Shaping an antibody against glucosamine 6-phosphate N-acetyltransferase

This site on glucosamine 6-phosphate N-acetyltransferase posed a problem of mixed chemistry. Acidic side chains lay close to arginines, with prolines and other nonpolar residues among them, so an antibody had to cover greasy patches while accommodating charges of both signs. The structures and outcomes described here were all computed, and no binding measurement supports them.

Target sequence: MSPACGMLLDETPLFEPALLQELDWSSKTVSFSPPISPSQPGEGLVLRPLCTADFNRGFYKVLSQLTTVGDVTPEQFIKKFEHMKKTGDYYVIVVEDTNLGQIVATATLITEHKFIHSCAKRGRVEEVVVSDVCRGKQLGKLLVSTLTLLSKKLDCYKITLECAPKNVAFYTKFSYSASDETYMQCRFFD

Starting antibody Fv: VH: EVQLVESGAEVVKPGASVKMSCKASGYSITSGDLHWIKQTPGQGLEWIGAIRPAFLIISYTQKFKVKATLTSDKSSSTAYMQLSSLTSEDSAVYFCARFEIRGRIYTFYWGQGTSVTVSS VL: DIVMTQSPASLTVSLGQRATISCRASKSVDYNDITLLHWYQQRPGQPPKLLIYLASNLESGVPARFNGSGSGTDFTLNIHPVEEEDAATYYCQHFQPFSSTFGSGTKLEIK

Computed backbone of the complex, before any changes:
């Protein structure tokens, strides 16, 4: 039992929810069948910014489908959340199954500041994850479309991501083009 | 202690609008959802809709999508429901309630109700 | 979408006996092993008061003579032994944040 920890976990959104409400969904580049949108993501589902109460709604369980998450305490999660909120360049969205009070999908948009393009910024999509129990509900498509439009609303000059070669066709549907550039990495841990 | 305090009884003319309030005390309305329920004599309880103020999420039963408008004021921790184009069928007691399932937290609190009488 | 059918509409029970109230959902209210079905007591002039949540869990401060059971589509509220203070109307509720539904109610009278 951790009453103080439970009281620190609340519905404070990571970013202003109005940004999602104000998206021009008519300008999306893909179609949905059946039709869904950020305001109507499917029966019993809501799409919204991350909040700290999502730690207790299985946020890390969903992320663990993608990669190693480690043993994260509520305190570590809240500290990272507050850092991201203060910085203002992180837009984490979630899909909640409101019948169960559980997160079933998430994706992250990061804005990166540049000196190029007249000191512009660009968007970067990271950590797109849909829970295995919610496959077939178009949530991956919804999340990517939502973040693509959000990036436009935030005046990014482009939006980028990296993906496995097998996923190139999926992102091409959203008007992403494969580049000639090679993704390079240098890892500092085993 | 958590309380939901609703505005007082209303007597209104057909065709008019009424706006009632539900003030949360003991917590902020941004910590969850607020629901509105209609009760007519002899007909039981009818769910109208809900608002999640923290995320600007509003949902209505189809029957009430045109009749009711849910809003909130986060600074006063108050939710509102406006009923439009009133008829005698809108005469009822209207409850606000906090219904929420969030992980293992289950919340089921009701206000005292607002009586609305539509009379000519 | 879900219709909650309550029976009987009215029930008269002798003090100390058992009252049994039924609630039937038009389709299952089980979602990933959670049963989203709740029972309320409403006395005249008062708002409803939660008795049972998630089909069978007794709310804090509710006497043990109240018992809820069932799953899927068929649910029962039992009151035994019935006391004079139990005269009220009882409602079942299927709670969905965007589509909550109530049963029509059962009025319990004590003779």
């Amino acid at each position: 039992m951790s009453p103080a920890c439970g009281m620190l976990l609340d519905e404070t959104p990571l970013f202003e929810p109005a940004l999602l409400q104000e998206l021009d969904w008519s300008s999306k580049t893909v179609s949905f069948s059946p039709p869904i949108s950020p305001s109507q993501p499917g029966e019993g589902l809501v799409l919204r910014p991350l909040c700290t109460a999502d730690f207790n709604r299985g946020f890390y369980k969903v992320l663990s489908q993608l990669t190693t998450v480690g043993d994260v305490t509520p305190e570590q999660f809240i500290k990272k959340f507050e850092h991201m909120k203060k910085t203002g360049d992180y837009y984490v969205i979630v899909v909640e199954d409101t019948n169960l009070g559980q997160i079933v999908a998430t994706a992250t948009l990061i804005t990166e500041h540049k000196f190029i393009h007249s000191c512009a910024k660009r968007g970067r999509v990271e950590e797109v994850v849909v829970s295995d129990v919610c496959r077939g509900k178009q949530l991956g498509k919804l999340l990517v479309s939502t973040l693509t439009l959000l990036s436009k609303k935030l005046d990014c000059y482009k939006i980028t991501l990296e993906c496995a070669p097998k996923n190139v066709a999926f992102y091409t549907k959203f008007s992403y083009s494969a580049s000639d550039e090679t993704y390079m990495q240098c890892r500092f841990f085993d | 202690e958590v309380q939901l305090v609703e505005s007082g009884a209303e007597v209104v003319k057909p065709g008019a609008s009424v706006k009632m309030s539900c003030k949360a005390s003991g917590y902020s309305i941004t910590s969850g959802d607020l629901h509105w329920i209609k009760q007519t004599p002899g007909q039981g309880l009818e769910w109208i809709g809900a608002i999640r103020p923290a995320f600007l999420i509003i949902s209505y039963t189809q029957k009430f999508k045109v009749k009711a408008t849910l809003t909130s004021d986060k600074s006063s921790s108050t939710a509102y429901m406006q009923l439009s184009s009133l008829t005698s069928e809108d005469s009822a007691v209207y409850f606000c309630a906090r219904f929420e399932i969030r992980g293992r937290i289950y919340t089921f609190y009701w206000g005292q109700g607002t009586s609305v009488t539509v009379s000519s | 979408d879900i219709v909650m059918t309550q029976s009987p509409a009215s029930l008269t029970v002798s003090l100390g006996q058992r009252a049994t109230i039924s609630c039937r959902a038009s389709k299952s209210v089980d979602y990933n092993d959670i049963t989203l079905l709740h029972w309320y007591q409403q006395r005249p002039g008062q708002p409803p008061k939660l008795l049972i949540y998630l089909a069978s869990n007794l709310e804090s401060g509710v006497p043990a003579r109240f018992n809820g059971s069932g799953s899927g589509t068929d649910f029962t509220l039992n009151i035994h032994p019935v006391e004079e203070e139990d005269a009220a109307t009882y409602y079942c509720q299927h709670f969905q944040p965007f589509s909550s539904t109530f049963g029509s109610g059962t009025k319990l009278e004590i003779k």

Antibody residues carry H: for the heavy chain or L: for the light chain, and target residues have no prefix. Numbering is sequential along each chain, rather than by an antibody scheme.

In the starting model, CDR-H2 lay against E11, P13, Q21 and the strand bearing R48 and P49, while the light chain covered the loop from T98 to L100. Each candidate was built on the current lead, initially this design, and compared with it.

With H:F55W, predicted association was disfavored relative to the current lead. The phenylalanine in CDR-H2 had nestled among E11, P13, R48, P49 and C51, where a flat ring could meet prolines and the aliphatic stems of charged residues. Tryptophan gave no reliable pose, perhaps because its larger ring did not fit.

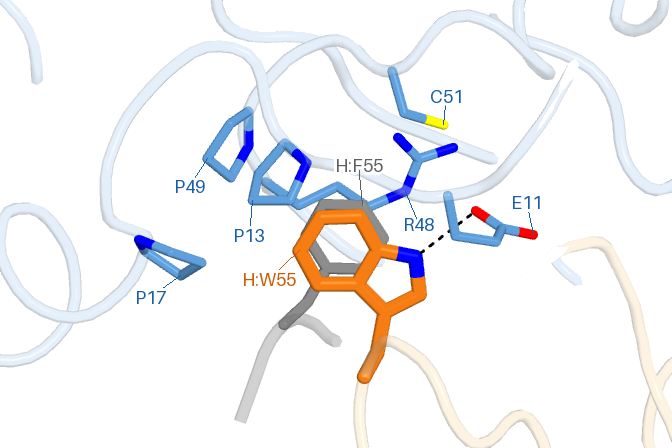
H:F55W near E11, P13, R48, P49 and C51, with the old side chain gray, the new one orange and target residues blue. These views use one predicted model apiece and draw its polar contacts as dashes; only those that persist from model to model count as bonds in the text.

For H:Y106R, the prediction was, in short, much better, and this candidate became the current lead. Neither residue at this CDR-H3 position made steady contact with the target. Elsewhere, H:L56 gained packing on P17, H:E100 no longer sat near the like-charged E11, and H:R102 stopped packing on R57. Relief of repulsion may have helped, but any such effect was indirect.

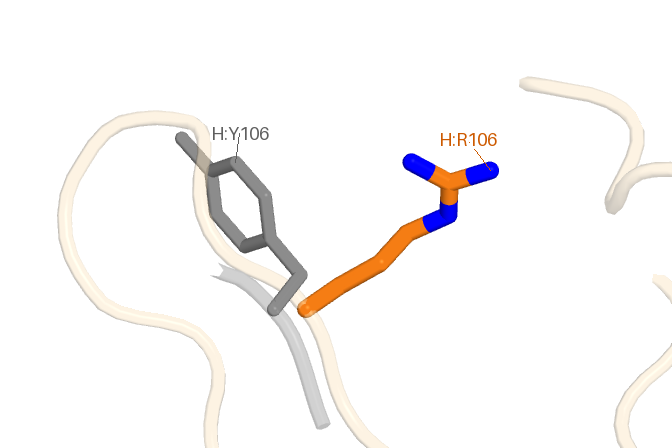
H:Y106R, with no target residue close enough to be drawn.

The candidate carrying H:F55V was predicted to fall far short of the current lead. No dependable pose emerged. Valine is hydrophobic but short and branched, and probably could not span the surface from P13 to C51 as the ring had.

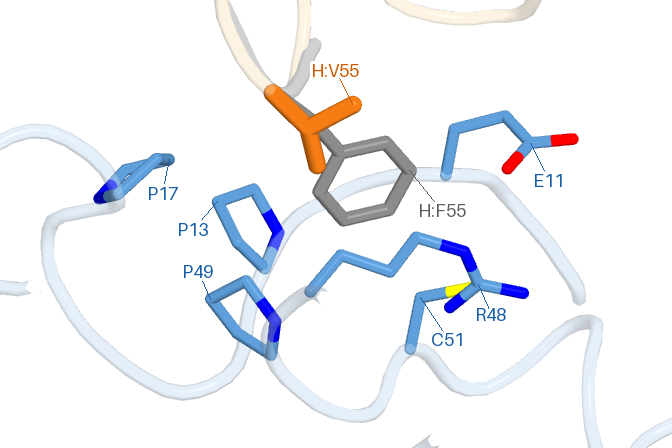
H:F55V near E11, P13, R48, P49 and C51.

Introducing L:Y31M greatly impaired predicted binding. This CDR-L1 tyrosine had hydrogen-bonded to D97 and packed against D97, N99 and L100, whereas methionine kept only the packing on N99. A flexible thioether offers neither a broad ring nor a hydrogen-bond donor, which plausibly explained the loss.

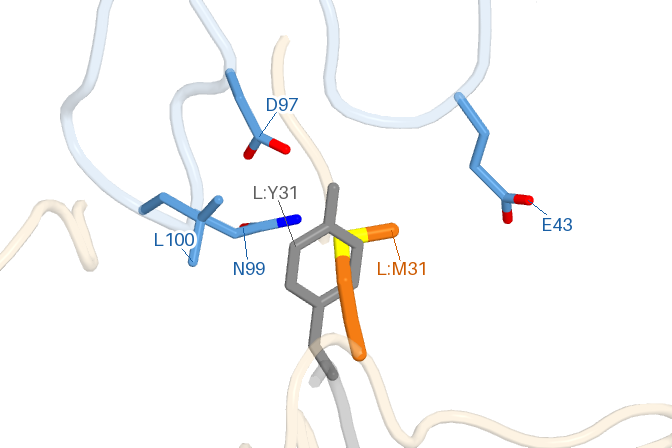
L:Y31M near E43, D97, N99 and L100.

Modelled association was strongly disfavored with H:F55G. Glycine left no side chain to lie against P13, P49 and their neighbors, and the complex could not be placed with confidence. With larger and smaller replacements both faring poorly, the pocket seemed to suit phenylalanine's size and shape.

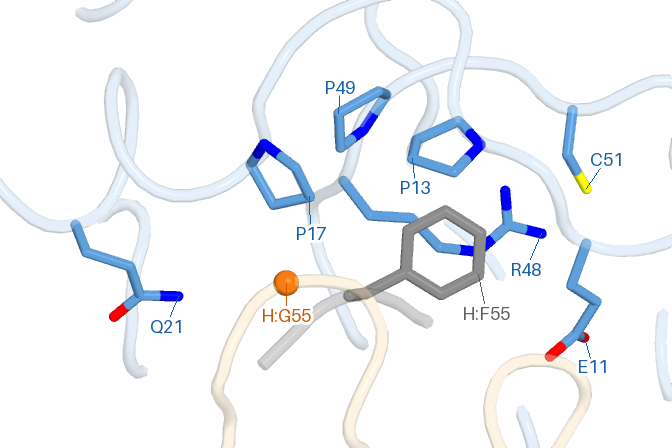
H:F55G superimposed on the earlier pose, near E11, P13, R48, P49 and C51.

In a word, the prediction for L:L36Y was worse. The CDR-L1 leucine had packed on N99, and tyrosine kept that contact while adding a hydrogen bond to the N99 backbone. The contacts did not explain the decline, and showed that an extra hydrogen bond need not improve a design.

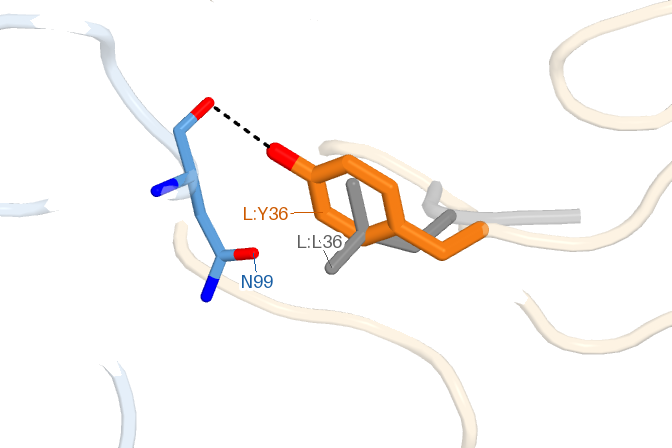
L:L36Y beside N99.

The H:L56Y candidate was predicted to perform about like the current lead. Leucine in CDR-H2 had rested on the helical P17 and A18. Tyrosine extended that packing to E16 and Q21 and hydrogen-bonded to E16, while backbone hydrogen bonds to Q21 appeared at this position and at H:F55. However, L:F98 lost its contact with V46. The gains and the loss may have offset each other, and leucine was retained.

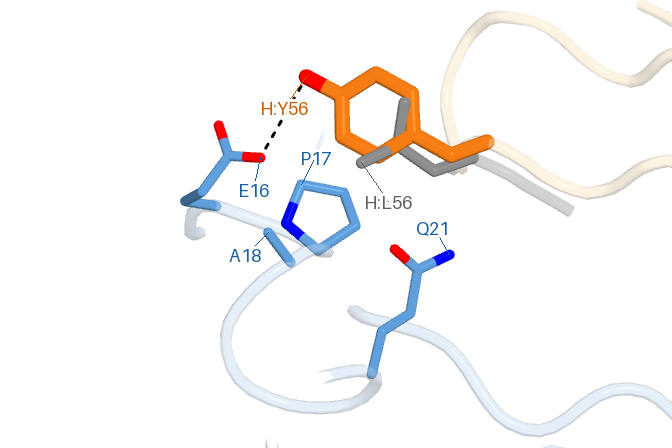
H:L56Y near E16, P17, A18 and Q21.

Together, H:R52V, L:N32D and L:I34L severely weakened predicted binding. The CDR-H2 arginine had formed salt bridges with E11 and E96, despite the nearby R48 and R57, while the CDR-L1 residues had only grazed the target around L100. The candidate had no trustworthy pose. Removing the arginine's charge was a plausible cause, as was adding an acid near D97, but their effects could not be separated.

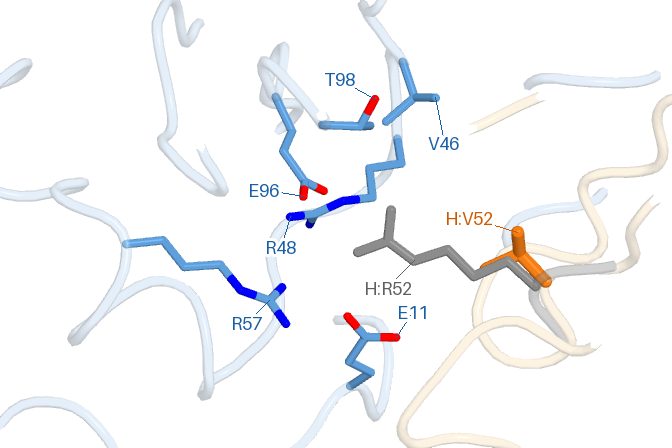
H:R52V superimposed on the earlier pose, near E11, R48, R57 and E96.

With L:N32K, computed association was favored, and the candidate became the current lead. Asparagine had just brushed L100, and the longer lysine made light contact with D97, L100 and V133, although L:F98 lost its packing on V46. Bringing a positive charge toward D97 may have helped, but these glancing contacts were thin evidence.

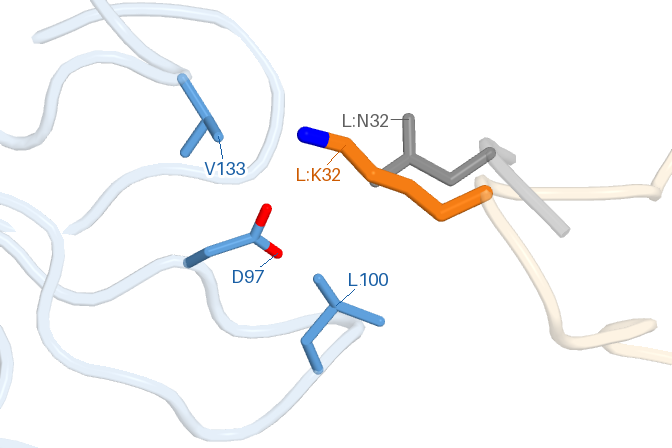
L:N32K near D97, L100 and V133.

The verdict on H:S31Y, H:R52H and L:Y31Q together was much worse predicted binding. The antibody adopted a different pose. In CDR-H1, where serine had skimmed E11, tyrosine packed on the stretch from Q21 to D24. Histidine lacked the arginine's salt bridges and only grazed S37 and S39, while glutamine packed on and hydrogen-bonded to T98 and N99, without the bond to D97. The decline could not be assigned to any single substitution.

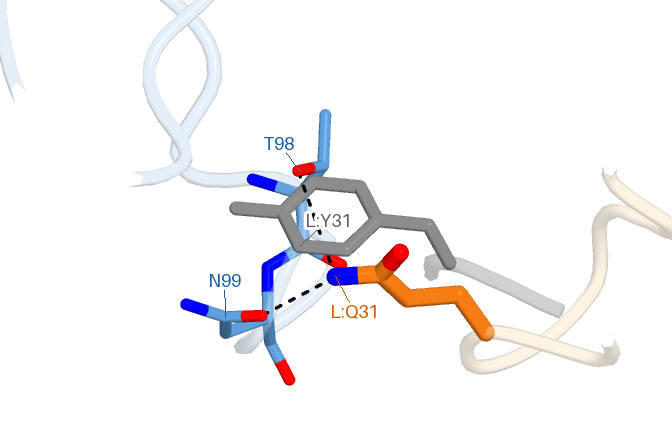
L:Y31Q near T98 and N99, with the earlier antibody superimposed on the new pose.

The L:F98D candidate roughly matched the current lead in the prediction and was not kept. This CDR-L3 phenylalanine had by then come to rest on E43 and G44, and aspartate made no lasting contact. The ring's packing there apparently contributed little.

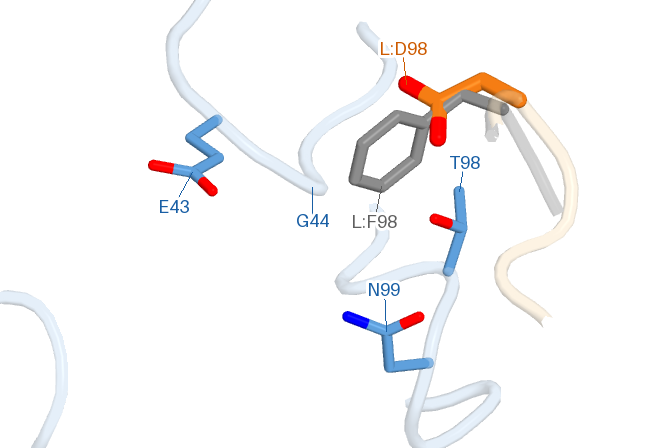
L:F98D near E43, G44, T98 and N99.

Combining H:S31D, L:V29L and L:F98Y improved predicted binding, and all three passed into the current lead. Tyrosine packed on V46 and T98 in place of E43 and G44, and the H:G32 backbone gained a hydrogen bond to E11. The aspartate sat near D10, an unpromising pairing of like charges, and neither valine nor leucine at L:29 steadily touched the target. The repositioned ring and new backbone bond might have helped, but the gain belonged to the set.

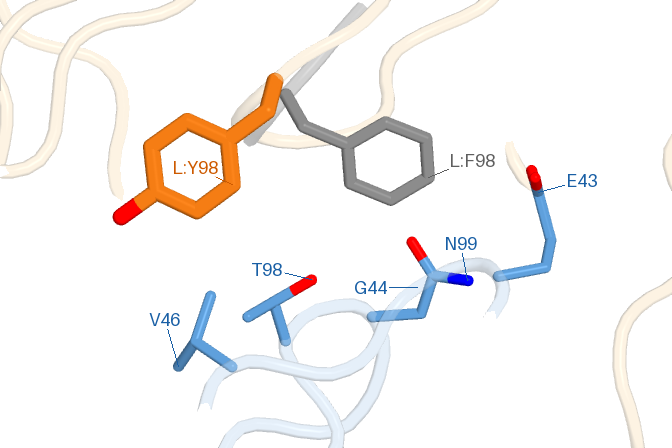
L:F98Y near E43, G44, V46, T98 and N99.

For the candidate with H:F55G, L:I34V and L:L36F, predicted association was heavily disfavored. The original residues had packed on the pocket around P13 and P49, on L100 and on N99, respectively, and no convincing pose remained. H:F55G alone had already been very damaging, so this revealed little about the light-chain substitutions.

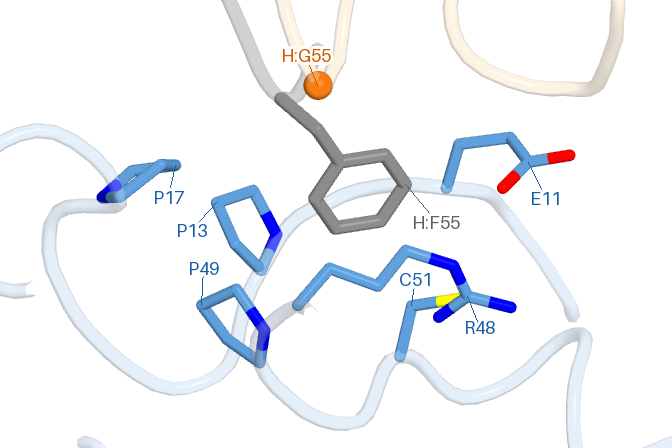
H:F55G near E11, P13, R48, P49 and C51.

The prediction for L:Y31N came down to much worse. Asparagine kept none of the tyrosine's steady contacts with D97, N99 and L100, and H:R102 lost its packing on G101. Although an amide can donate a hydrogen bond, this one was probably too short to replace the tyrosine's reach and surface.

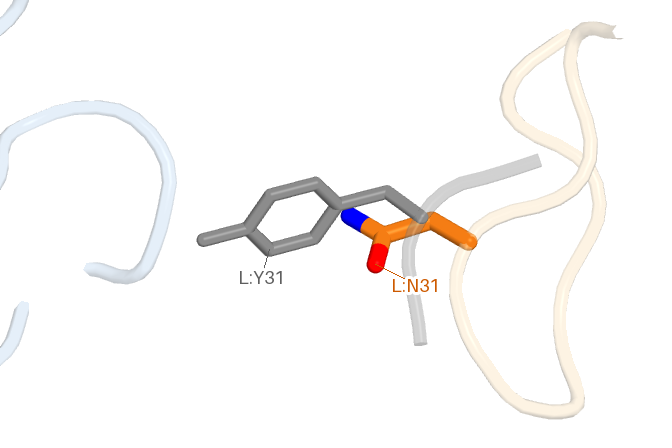
L:Y31N with the earlier antibody superimposed on the new pose, and no target residue close enough to be drawn.

The H:R52K candidate underperformed the current lead in the prediction. Lysine kept the salt bridge to E11 but lost that to E96, and was no longer close to R48 or R57. H:R102 gained a salt bridge to E11, but the hydrogen bonds from H:G32 to E11 and from L:Q96 to N99 disappeared, as did the packing of L:Y98 on T98. Charge alone seemed insufficient, perhaps because arginine's broad guanidinium group was needed to span the acids.

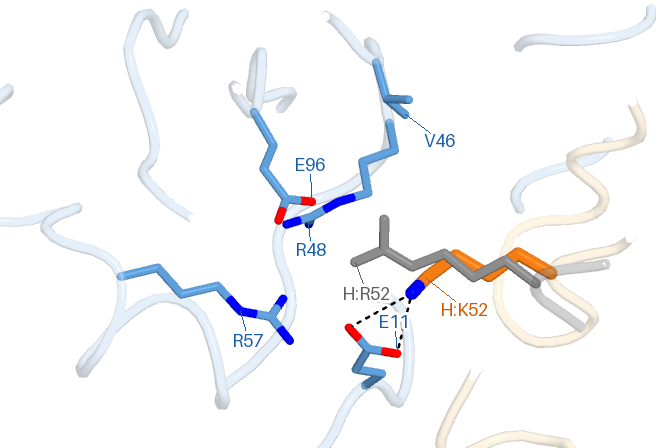
H:R52K near E11, R48, R57 and E96.

Introducing H:D31N had no clear effect on predicted binding. Asparagine removed the like-charge pairing with D10, packed against it and hydrogen-bonded to the E11 backbone. These seemingly favorable contacts did not explain the even result, which suggested that a negative charge here was neither essential nor very costly. Aspartate stayed.

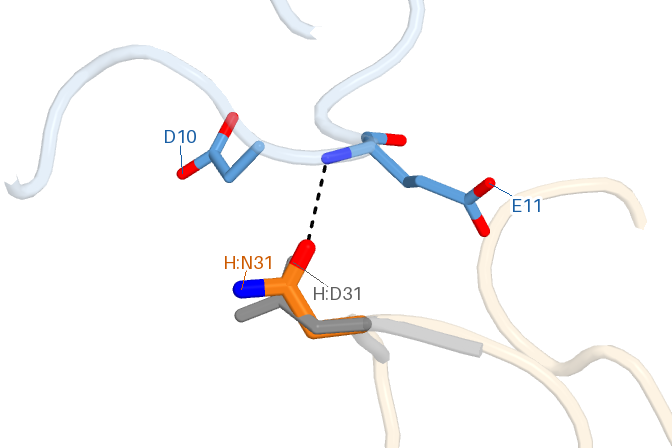
H:D31N beside D10 and E11.

With L:Y31F, L:L36M and L:P97V, modelled association was far less favorable than for the current lead. Phenylalanine still packed on N99 and L100 but lost D97, and methionine only brushed N99. Valine in CDR-L3 kept the proline's packing on T98 and added a backbone hydrogen bond to N99, while L:I34 lost L100 and L:Q96 lost its hydrogen bond to N99. The missing tyrosine hydroxyl was a reasonable suspect, though it was not tested in isolation.

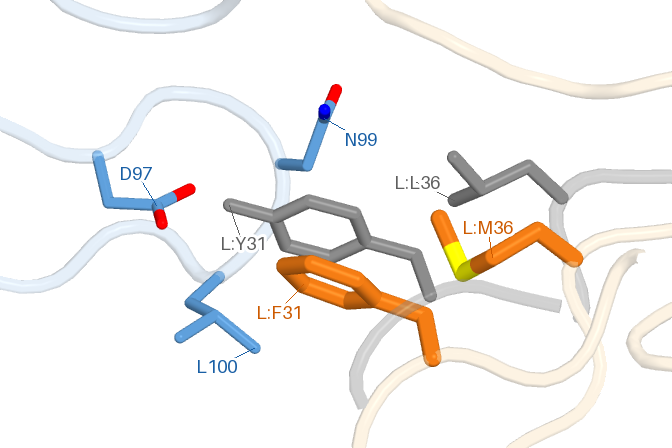
L:Y31F and L:L36M near D97, N99 and L100.

The best design overall carried H:S31D, H:Y106R, L:V29L, L:N32K and L:F98Y. It was predicted to bind far better than the start, with a confidently modelled interface in which L:K32 formed a salt bridge with D97.

Final antibody Fv: VH: EVQLVESGAEVVKPGASVKMSCKASGYSITDGDLHWIKQTPGQGLEWIGAIRPAFLIISYTQKFKVKATLTSDKSSSTAYMQLSSLTSEDSAVYFCARFEIRGRIRTFYWGQGTSVTVSS VL: DIVMTQSPASLTVSLGQRATISCRASKSLDYKDITLLHWYQQRPGQPPKLLIYLASNLESGVPARFNGSGSGTDFTLNIHPVEEEDAATYYCQHFQPYSSTFGSGTKLEIK

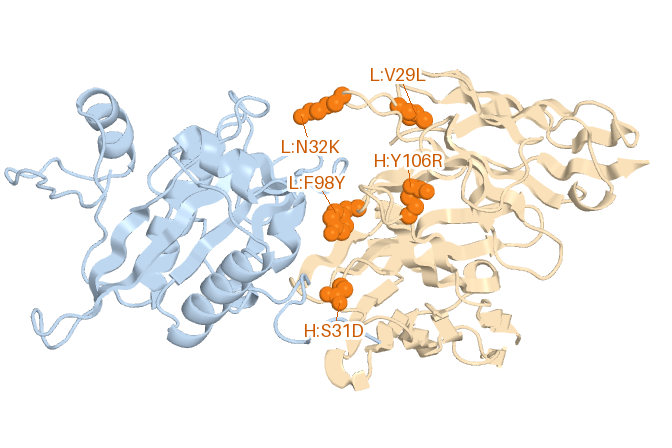
The whole final complex, with the target pale blue, the antibody pale orange and side chains that differ from the start as orange spheres.

For this target, the predictions favored three anchors: phenylalanine at H:55 in the pocket around P13, P49 and C51, arginine at H:52 between E11 and E96, and tyrosine at L:31 hydrogen-bonding to D97 while covering N99 and L100. Around them, they favored lysine at L:32 near D97, leucine over tyrosine at L:36, and arginine at H:106, although it made no steady contact. H:31, H:56 and L:98 tolerated some variety. The changes to avoid, by these predictions, were resizing the H:55 ring, replacing the L:31 tyrosine and exchanging the H:52 arginine, even for lysine.